# Substitutions in an antibody against a nickel superoxide dismutase maturation protease

How can an antibody grip a surface where charged side chains, exposed backbone and greasy patches lie side by side? Polar groups that give up their water need new partners, while nonpolar groups need a close fit. This is the problem posed by a site on the bacterial nickel-type superoxide dismutase maturation protease.

Target sequence: MRVTGASMLPTLRAGDEVFVDPRAYRHRLPQPGEIVVAWHPYQSDLKLIKRVATITADGDCFLASDNPAEGSDSRAFGAVPSQRLIGKVTSRRGASG

Starting antibody Fv: VH: EVQLVESGGGLVQPGGSLRLSCAASGFSISSYWIHWVRQAPGKGLEWVASISSDLGQTYYADSVKGRFTISADTSKNTAYLQMNSLRAEDTAVYYCARRGDSRRYGHGAMAYWGQGTLVTVSS VL: DIQMTQSPSSLSASVGDRVTITCRASQSVYDFLAWYQQKPGKAPKLLIYSASTLQSGVPSRFSGSRSGTDFTLTISSLQPEDFATYYCQQVFTLPPTFGQGTKVEIK

Backbone model:
Amino acid sequence: MRVTGASMLPTLRAGDEVFVDPRAYRHRLPQPGEIVVAWHPYQSDLKLIKRVATITADGDCFLASDNPAEGSDSRAFGAVPSQRLIGKVTSRRGASG
Amino acid sequence: EVQLVESGGGLVQPGGSLRLSCAASGFSISSYWIHWVRQAPGKGLEWVASISSDLGQTYYADSVKGRFTISADTSKNTAYLQMNSLRAEDTAVYYCARRGDSRRYGHGAMAYWGQGTLVTVSS
Amino acid sequence: DIQMTQSPSSLSASVGDRVTITCRASQSVYDFLAWYQQKPGKAPKLLIYSASTLQSGVPSRFSGSRSGTDFTLTISSLQPEDFATYYCQQVFTLPPTFGQGTKVEIK
Repeated sequence: MRVTGASMLPTLRAGDEVFVDPRAYRHRLPQPGEIVVAWHPYQSDLKLIKRVATITADGDCFLASDNPAEGSDSRAFGAVPSQRLIGKVTSRRGASG
Repeated sequence: EVQLVESGGGLVQPGGSLRLSCAASGFSISSYWIHWVRQAPGKGLEWVASISSDLGQTYYADSVKGRFTISADTSKNTAYLQMNSLRAEDTAVYYCARRGDSRRYGHGAMAYWGQGTLVTVSS
Repeated sequence: DIQMTQSPSSLSASVGDRVTITCRASQSVYDFLAWYQQKPGKAPKLLIYSASTLQSGVPSRFSGSRSGTDFTLTISSLQPEDFATYYCQQVFTLPPTFGQGTKVEIK
């Protein structure tokens, strides 16, 4: 998966490729600090890459951008149900060229 | 309709054990977390434990960790709280609870509660 | 853990009074705040979730608001059935901590 936008700066830059384990969350929730890919709760066909800031008291994921200036995360759209998680980001490869 | 019914409370001596049940109807416990919340006589509410039976994940308050075990039997649609090494301070009404029906924003307020079961730990 | 400090611990009021109960979180919980009503011998009843959203079936005289980490439950005109104990709870993170409660008594 290729990163677009600036929400995960400085951790991930636009053009980086990330590797996603789609099985990471079949039998567990994320730990805080993990980077996940999820479906946007309101925009069809939009995937998000965000860091899990916390797991809420009923098991939803409060997602945060690593870029402090970027607020298009759970501060705006609320916590995301675990059913919307696509997978865990396990590694990245920077854009070469 | 959504209903939760606790049972298994009673009088037990310090150091003893007791198992509480939370029988659910109107929904599958595999679709929602089940929470245990207790209230000592004349005191406030205290969260005790939670289970996601679908994910097999359990969570405990520090005050009960290592002594209490939350579990679920989805074939009986029932959650359990096994309480071991009971202390006087565990005396309380124990409620089970579930969040409201909406999953869109994941704001997990406890909309459904049982009527509670009393556990008294006294020598 | 996030502490929820609720005030006052008790109050006396008359039917028709406007009642305000406050709850302060020790750190941000955003809008992940619930209010409950509890009568003696009964389970808590959810009044408000998401800080300001009224639960279905709850009378419109109840309202909730947030300013930063300060949350307010308001009863605009107290009714006889509103004499109870009220609790706030943050549901932002585990453990989902409650305030210590506010008992509303008849004057």

All structures and binding effects described here are computed, not measured. The prefixes H: and L: mark the antibody's heavy and light chains, and unprefixed residues belong to the target. Numbering runs sequentially along each chain. Each candidate is made from the running best and compared with it.

## H:Gln57 to Met

Q: The starting design has no reliable placement on the target, so the contacts of H:Gln57 in CDR-H2 are unknown. What happens when methionine replaces it?

A: Predicted binding is weaker, and the placement remains uncertain. Methionine lacks the amide's hydrogen-bonding groups, which may matter here. The starting design stays the running best.

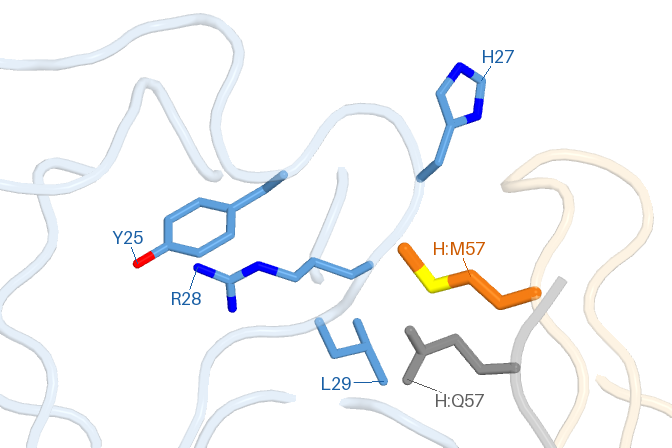
H:Gln57 to Met, with the old side chain in gray, the new one in orange, and target Tyr25, His27, Arg28 and Leu29 in blue. Throughout, dashed lines are the polar contacts of just the one model drawn; the text follows the consensus of the predictions, so the two can differ.

## L:Phe32 to Pro

Q: L:Phe32 sits in CDR-L1, with no established partners. How does proline fare in its place?

A: It comes out behind in the prediction, with no dependable binding geometry. Proline removes an aromatic ring and restricts the backbone, and either could be responsible.

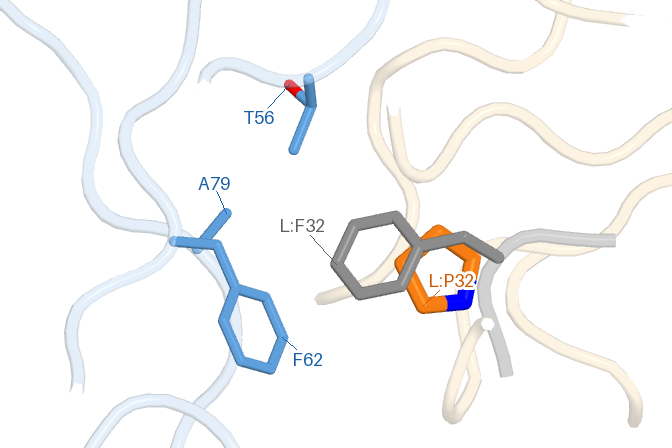
L:Phe32 to Pro, shown with target Thr56, Phe62 and Ala79.

## H:Tyr59 to Ala

Q: The contacts of H:Tyr59 in CDR-H2 are likewise undefined. What does trimming it to alanine do?

A: Predicted affinity is lower. The complex is still unresolved, so a role for the lost ring or hydroxyl is only a guess.

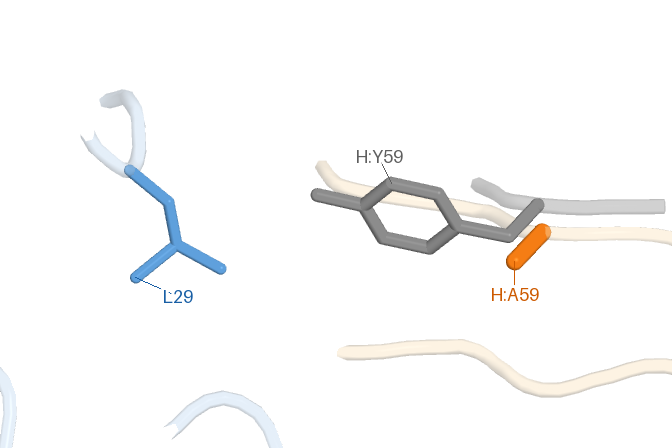
H:Tyr59 to Ala, shown with target Leu29.

## L:Tyr30 to Asp

Q: L:Tyr30 in CDR-L1 has no assignable contacts. What follows from a short, negatively charged aspartate here?

A: The result is a predicted loss, and the antibody again finds no clear position. Giving up the broad aromatic surface may be the cost.

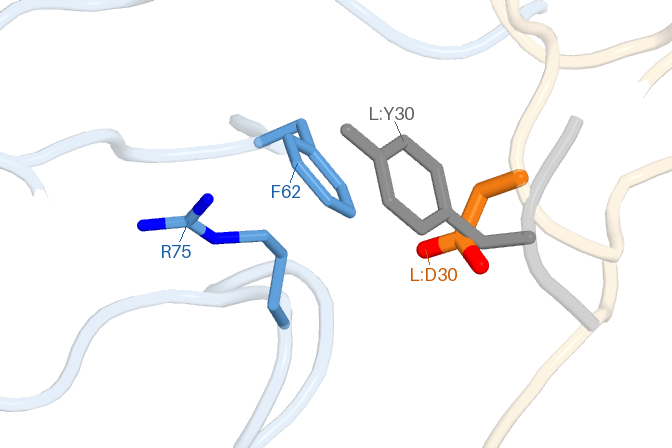
L:Tyr30 to Asp, shown with target Phe62 and Arg75.

## L:Pro96 to Ile

Q: L:Pro96 lies in CDR-L3, its partners unknown. How does a branched isoleucine compare?

A: Predicted binding is reduced. Proline may help shape the loop, though there is no trustworthy complex in which to check this.

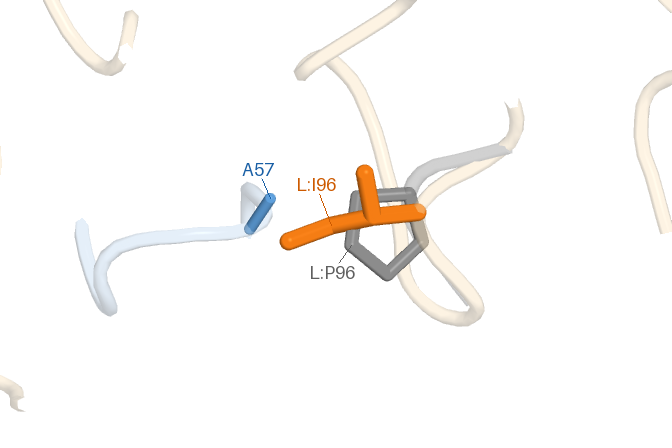
L:Pro96 to Ile, shown with target Ala57.

## L:Tyr30 to Arg

Q: With the contacts of L:Tyr30 still undefined, what does a long, positively charged arginine do there?

A: Predicted binding is weaker, and the docking stays ambiguous. Both charges fall behind tyrosine, which suggests that losing the ring matters more than the sign of the charge.

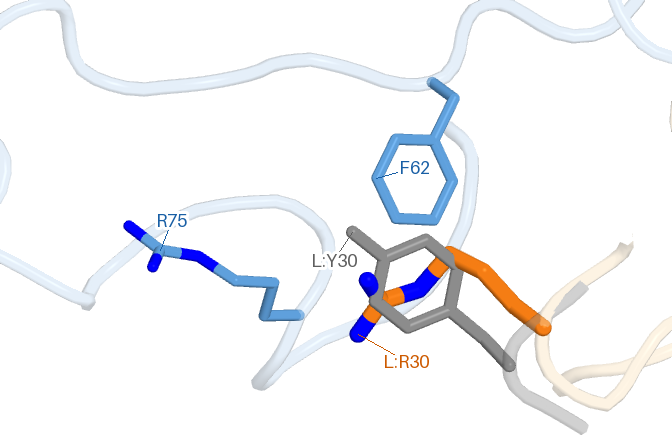
L:Tyr30 to Arg, shown with target Phe62 and Arg75.

## L:Phe92 to Leu

Q: L:Phe92 in CDR-L3 has no known partner at this stage. What is the effect of leucine, which is also hydrophobic?

A: Predicted affinity is lower, with no reliable contacts to inspect. The size or flatness of phenylalanine may supply something that greasiness alone does not.

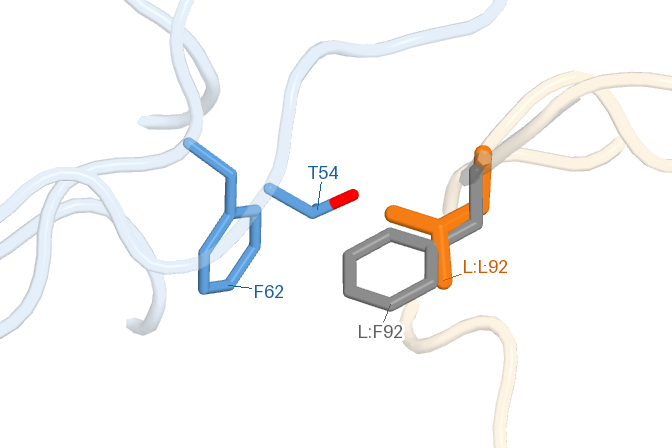
L:Phe92 to Leu, shown with target Thr54 and Phe62.

## H:Arg99 to Ile

Q: H:Arg99 in CDR-H3 cannot be paired with any target residue in the starting design. What if it becomes a nonpolar isoleucine?

A: This candidate falls behind in the prediction. Lost charge or reach could be the cause, but the arrangement is too uncertain to tell.

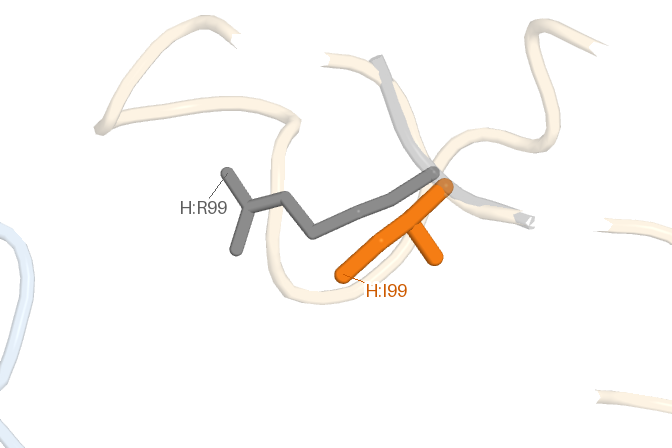
H:Arg99 to Ile, with the old binder laid onto the new pose and no target residue near enough to draw.

## L:Tyr30 to Gly

Q: Glycine removes the side chain of L:Tyr30, whose partners remain unknown. How does the design respond?

A: Predicted binding is reduced, again without a settled complex. Aspartate, arginine and glycine all trail tyrosine, consistent with a preference for its aromatic side chain. The starting design is still the running best.

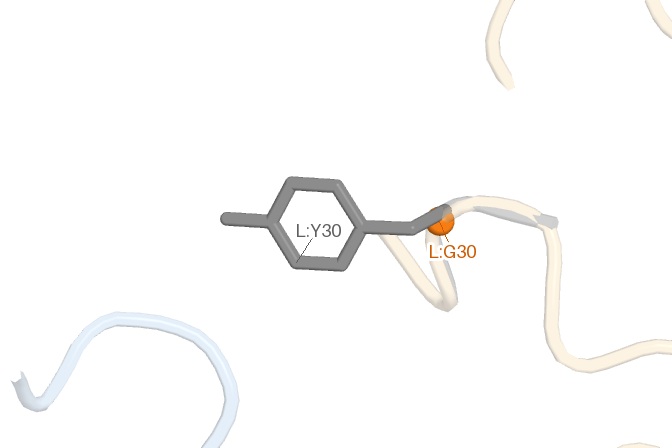
L:Tyr30 to Gly, with the old binder laid onto the new pose and no target residue near enough to draw.

## L:Leu94 to Arg

Q: L:Leu94 in CDR-L3 has no defined contacts. What comes of exchanging it for arginine?

A: Predicted binding is stronger, and the antibody now takes a credible position. L:Arg94 hydrogen-bonds to the backbone of Thr56 and rests against Ala57. Arginine can donate a side-chain hydrogen bond where leucine cannot, which plausibly anchors the loop to this strand. The substitution is carried forward.

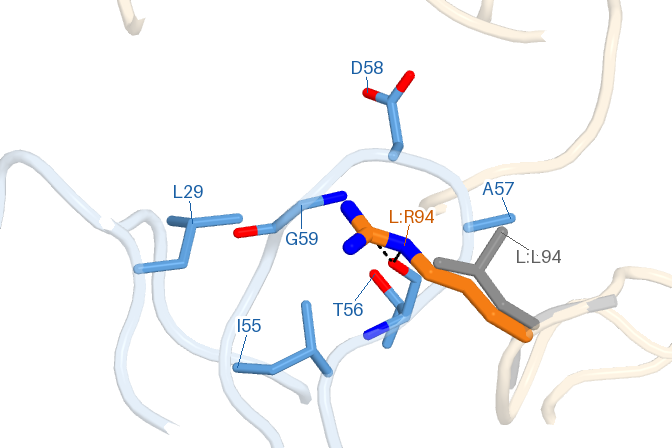
L:Leu94 to Arg, shown with target Leu29, Ile55, Thr56, Ala57, Asp58 and Gly59.

## L:Val91 to Arg

Q: In the running best, L:Val91 of CDR-L3 only grazes Thr56 and Ala57. How does arginine fare here?

A: It brings a predicted gain. L:Arg91 forms a salt bridge with Asp58 and lies against Ala57, with a hydrogen bond joining its backbone to that of Ala57. Meanwhile, H:Arg99 loses its salt bridges to Asp58 and Asp60. The closer hold on this acidic loop apparently outweighs that loss, and L:Arg91 joins L:Arg94 in the running best.

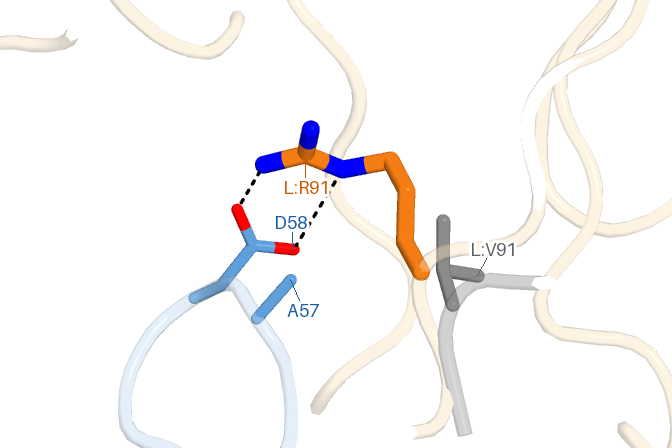
L:Val91 to Arg, shown with target Ala57 and Asp58.

## L:Pro96 to Ala

Q: L:Pro96 now sits against Ala57. What does a smaller alanine do in its place?

A: Predicted binding is essentially unchanged. L:Ala96 only brushes Ala57, so this packing seems to contribute little. The earlier loss with isoleucine might reflect bulk more than a need for proline, although it arose in a different design. The running best keeps proline.

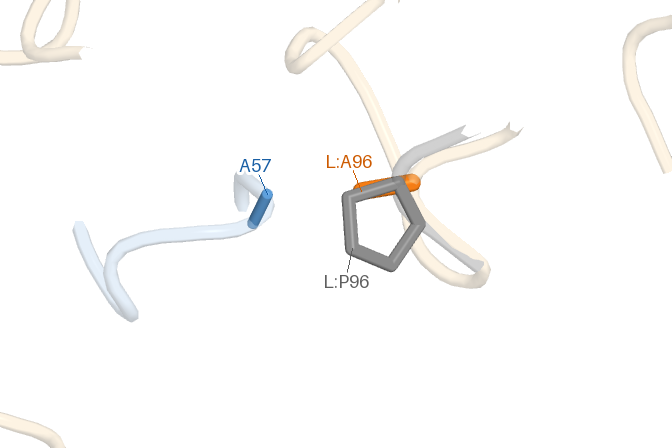
L:Pro96 to Ala, shown with target Ala57.

## H:Ala109 to Tyr

Q: H:Ala109 in CDR-H3 makes no persistent contact with the target. What happens when it becomes tyrosine?

A: Predicted affinity is lower. The tyrosine finds no lasting partner either, but contacts shift elsewhere. L:Arg91 gains a hydrogen bond to Thr56 and a salt bridge with Asp60 while losing its packing against Ala57, and L:Phe32 no longer rests on Thr56.

The larger ring may disturb neighboring loops, though these mixed changes do not clearly explain the result. Alanine is retained.

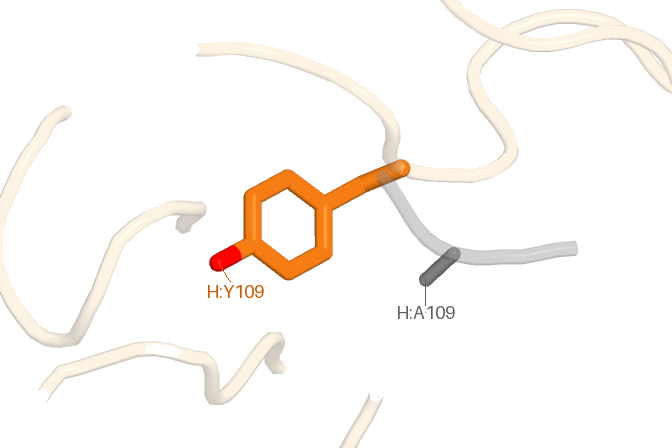
H:Ala109 to Tyr, with no target residue near enough to draw.

## H:Tyr105 to Asp

Q: H:Tyr105 in CDR-H3 lies against Pro81. How does aspartate compare?

A: Predicted binding is far weaker, and the antibody can no longer be placed reliably. An aromatic face suits the nonpolar ring of proline. Aspartate probably forfeits that fit while adding a charge that is costly to bury. Tyrosine stays.

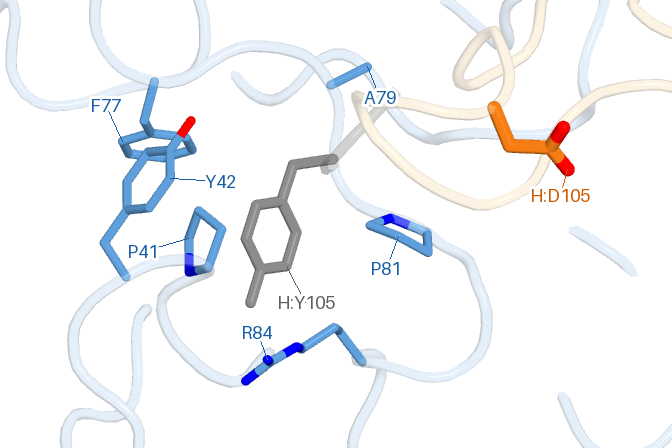
H:Tyr105 to Asp, with the variant laid onto the earlier design's pose beside target Pro41, Tyr42, Phe77, Ala79, Pro81 and Arg84.

## H:Gly108 to Ala

Q: H:Gly108 in CDR-H3 makes only glancing contact with Asp58. What does adding alanine's methyl group do?

A: Predicted binding is greatly improved. H:Ala108 still only skims Asp58, so its own contact does not explain the gain. Elsewhere, H:Tyr59 gains a hydrogen bond to the backbone of Ala57, and the backbone of H:Arg103 gains one to Tyr42. Alanine is less flexible than glycine and may steady CDR-H3 in a shape that fits the target. The substitution is kept.

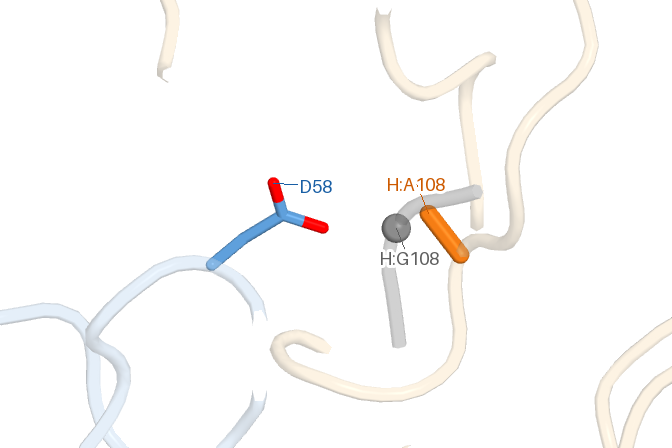
H:Gly108 to Ala, shown with target Asp58.

## L:Leu94 to Arg, L:Val91 to Arg and H:Gly108 to Ala together

The best design overall carries these three substitutions. Its predicted binding is far stronger than that of the start, and its interface is modelled with confidence.

Final sequence: VH: EVQLVESGGGLVQPGGSLRLSCAASGFSISSYWIHWVRQAPGKGLEWVASISSDLGQTYYADSVKGRFTISADTSKNTAYLQMNSLRAEDTAVYYCARRGDSRRYGHAAMAYWGQGTLVTVSS VL: DIQMTQSPSSLSASVGDRVTITCRASQSVYDFLAWYQQKPGKAPKLLIYSASTLQSGVPSRFSGSRSGTDFTLTISSLQPEDFATYYCQQRFTRPPTFGQGTKVEIK

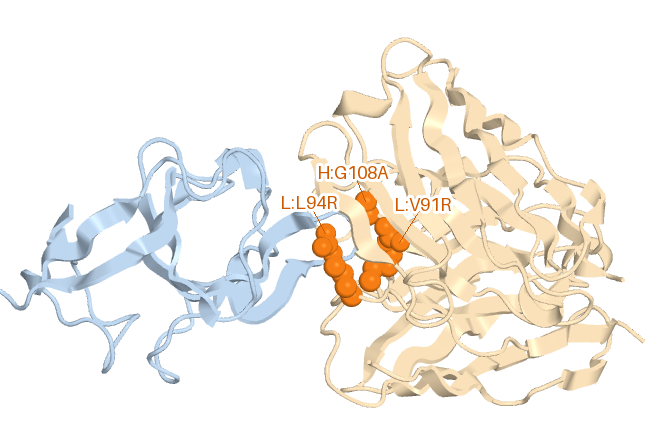
The whole final complex, with the target in pale blue, the binder in pale orange and the side chains that differ from the start as orange spheres.

## What this target wants from a binder

The predictions favor polar partners for the stretch from Thr54 to Asp60, including its backbone. Arginine suits both L:91, where it pairs with Asp58, and L:94, where it reaches the backbone of Thr56. In the final model, hydrogen bonds also link L:Thr93 to Thr54, H:Tyr59 to the Ala57 backbone, H:His35 to Asp58, H:Trp33 to the Asp58 backbone, and the H:Gly106 backbone to Asp60.

Around this center, the predictions favor aromatic side chains. H:Tyr105 covers Pro41, Tyr42 and Pro81, while L:Tyr30, L:Phe32 and L:Phe92 gather around Phe62. They also favor keeping H:Gln57, which hydrogen-bonds to the His27 backbone, and H:Arg99, which rests against Asp58. These contacts may explain several early losses, though only in hindsight, since those candidates had no dependable geometry.

Within CDR-H3, alanine is preferred over flexible glycine at H:108 and over bulky tyrosine at H:109. L:96 tolerates proline or alanine. The predictions argue against replacing the contacting rings with charged or smaller residues, swapping H:Gln57 or H:Arg99 for nonpolar ones, and adding bulk at H:109 or L:96.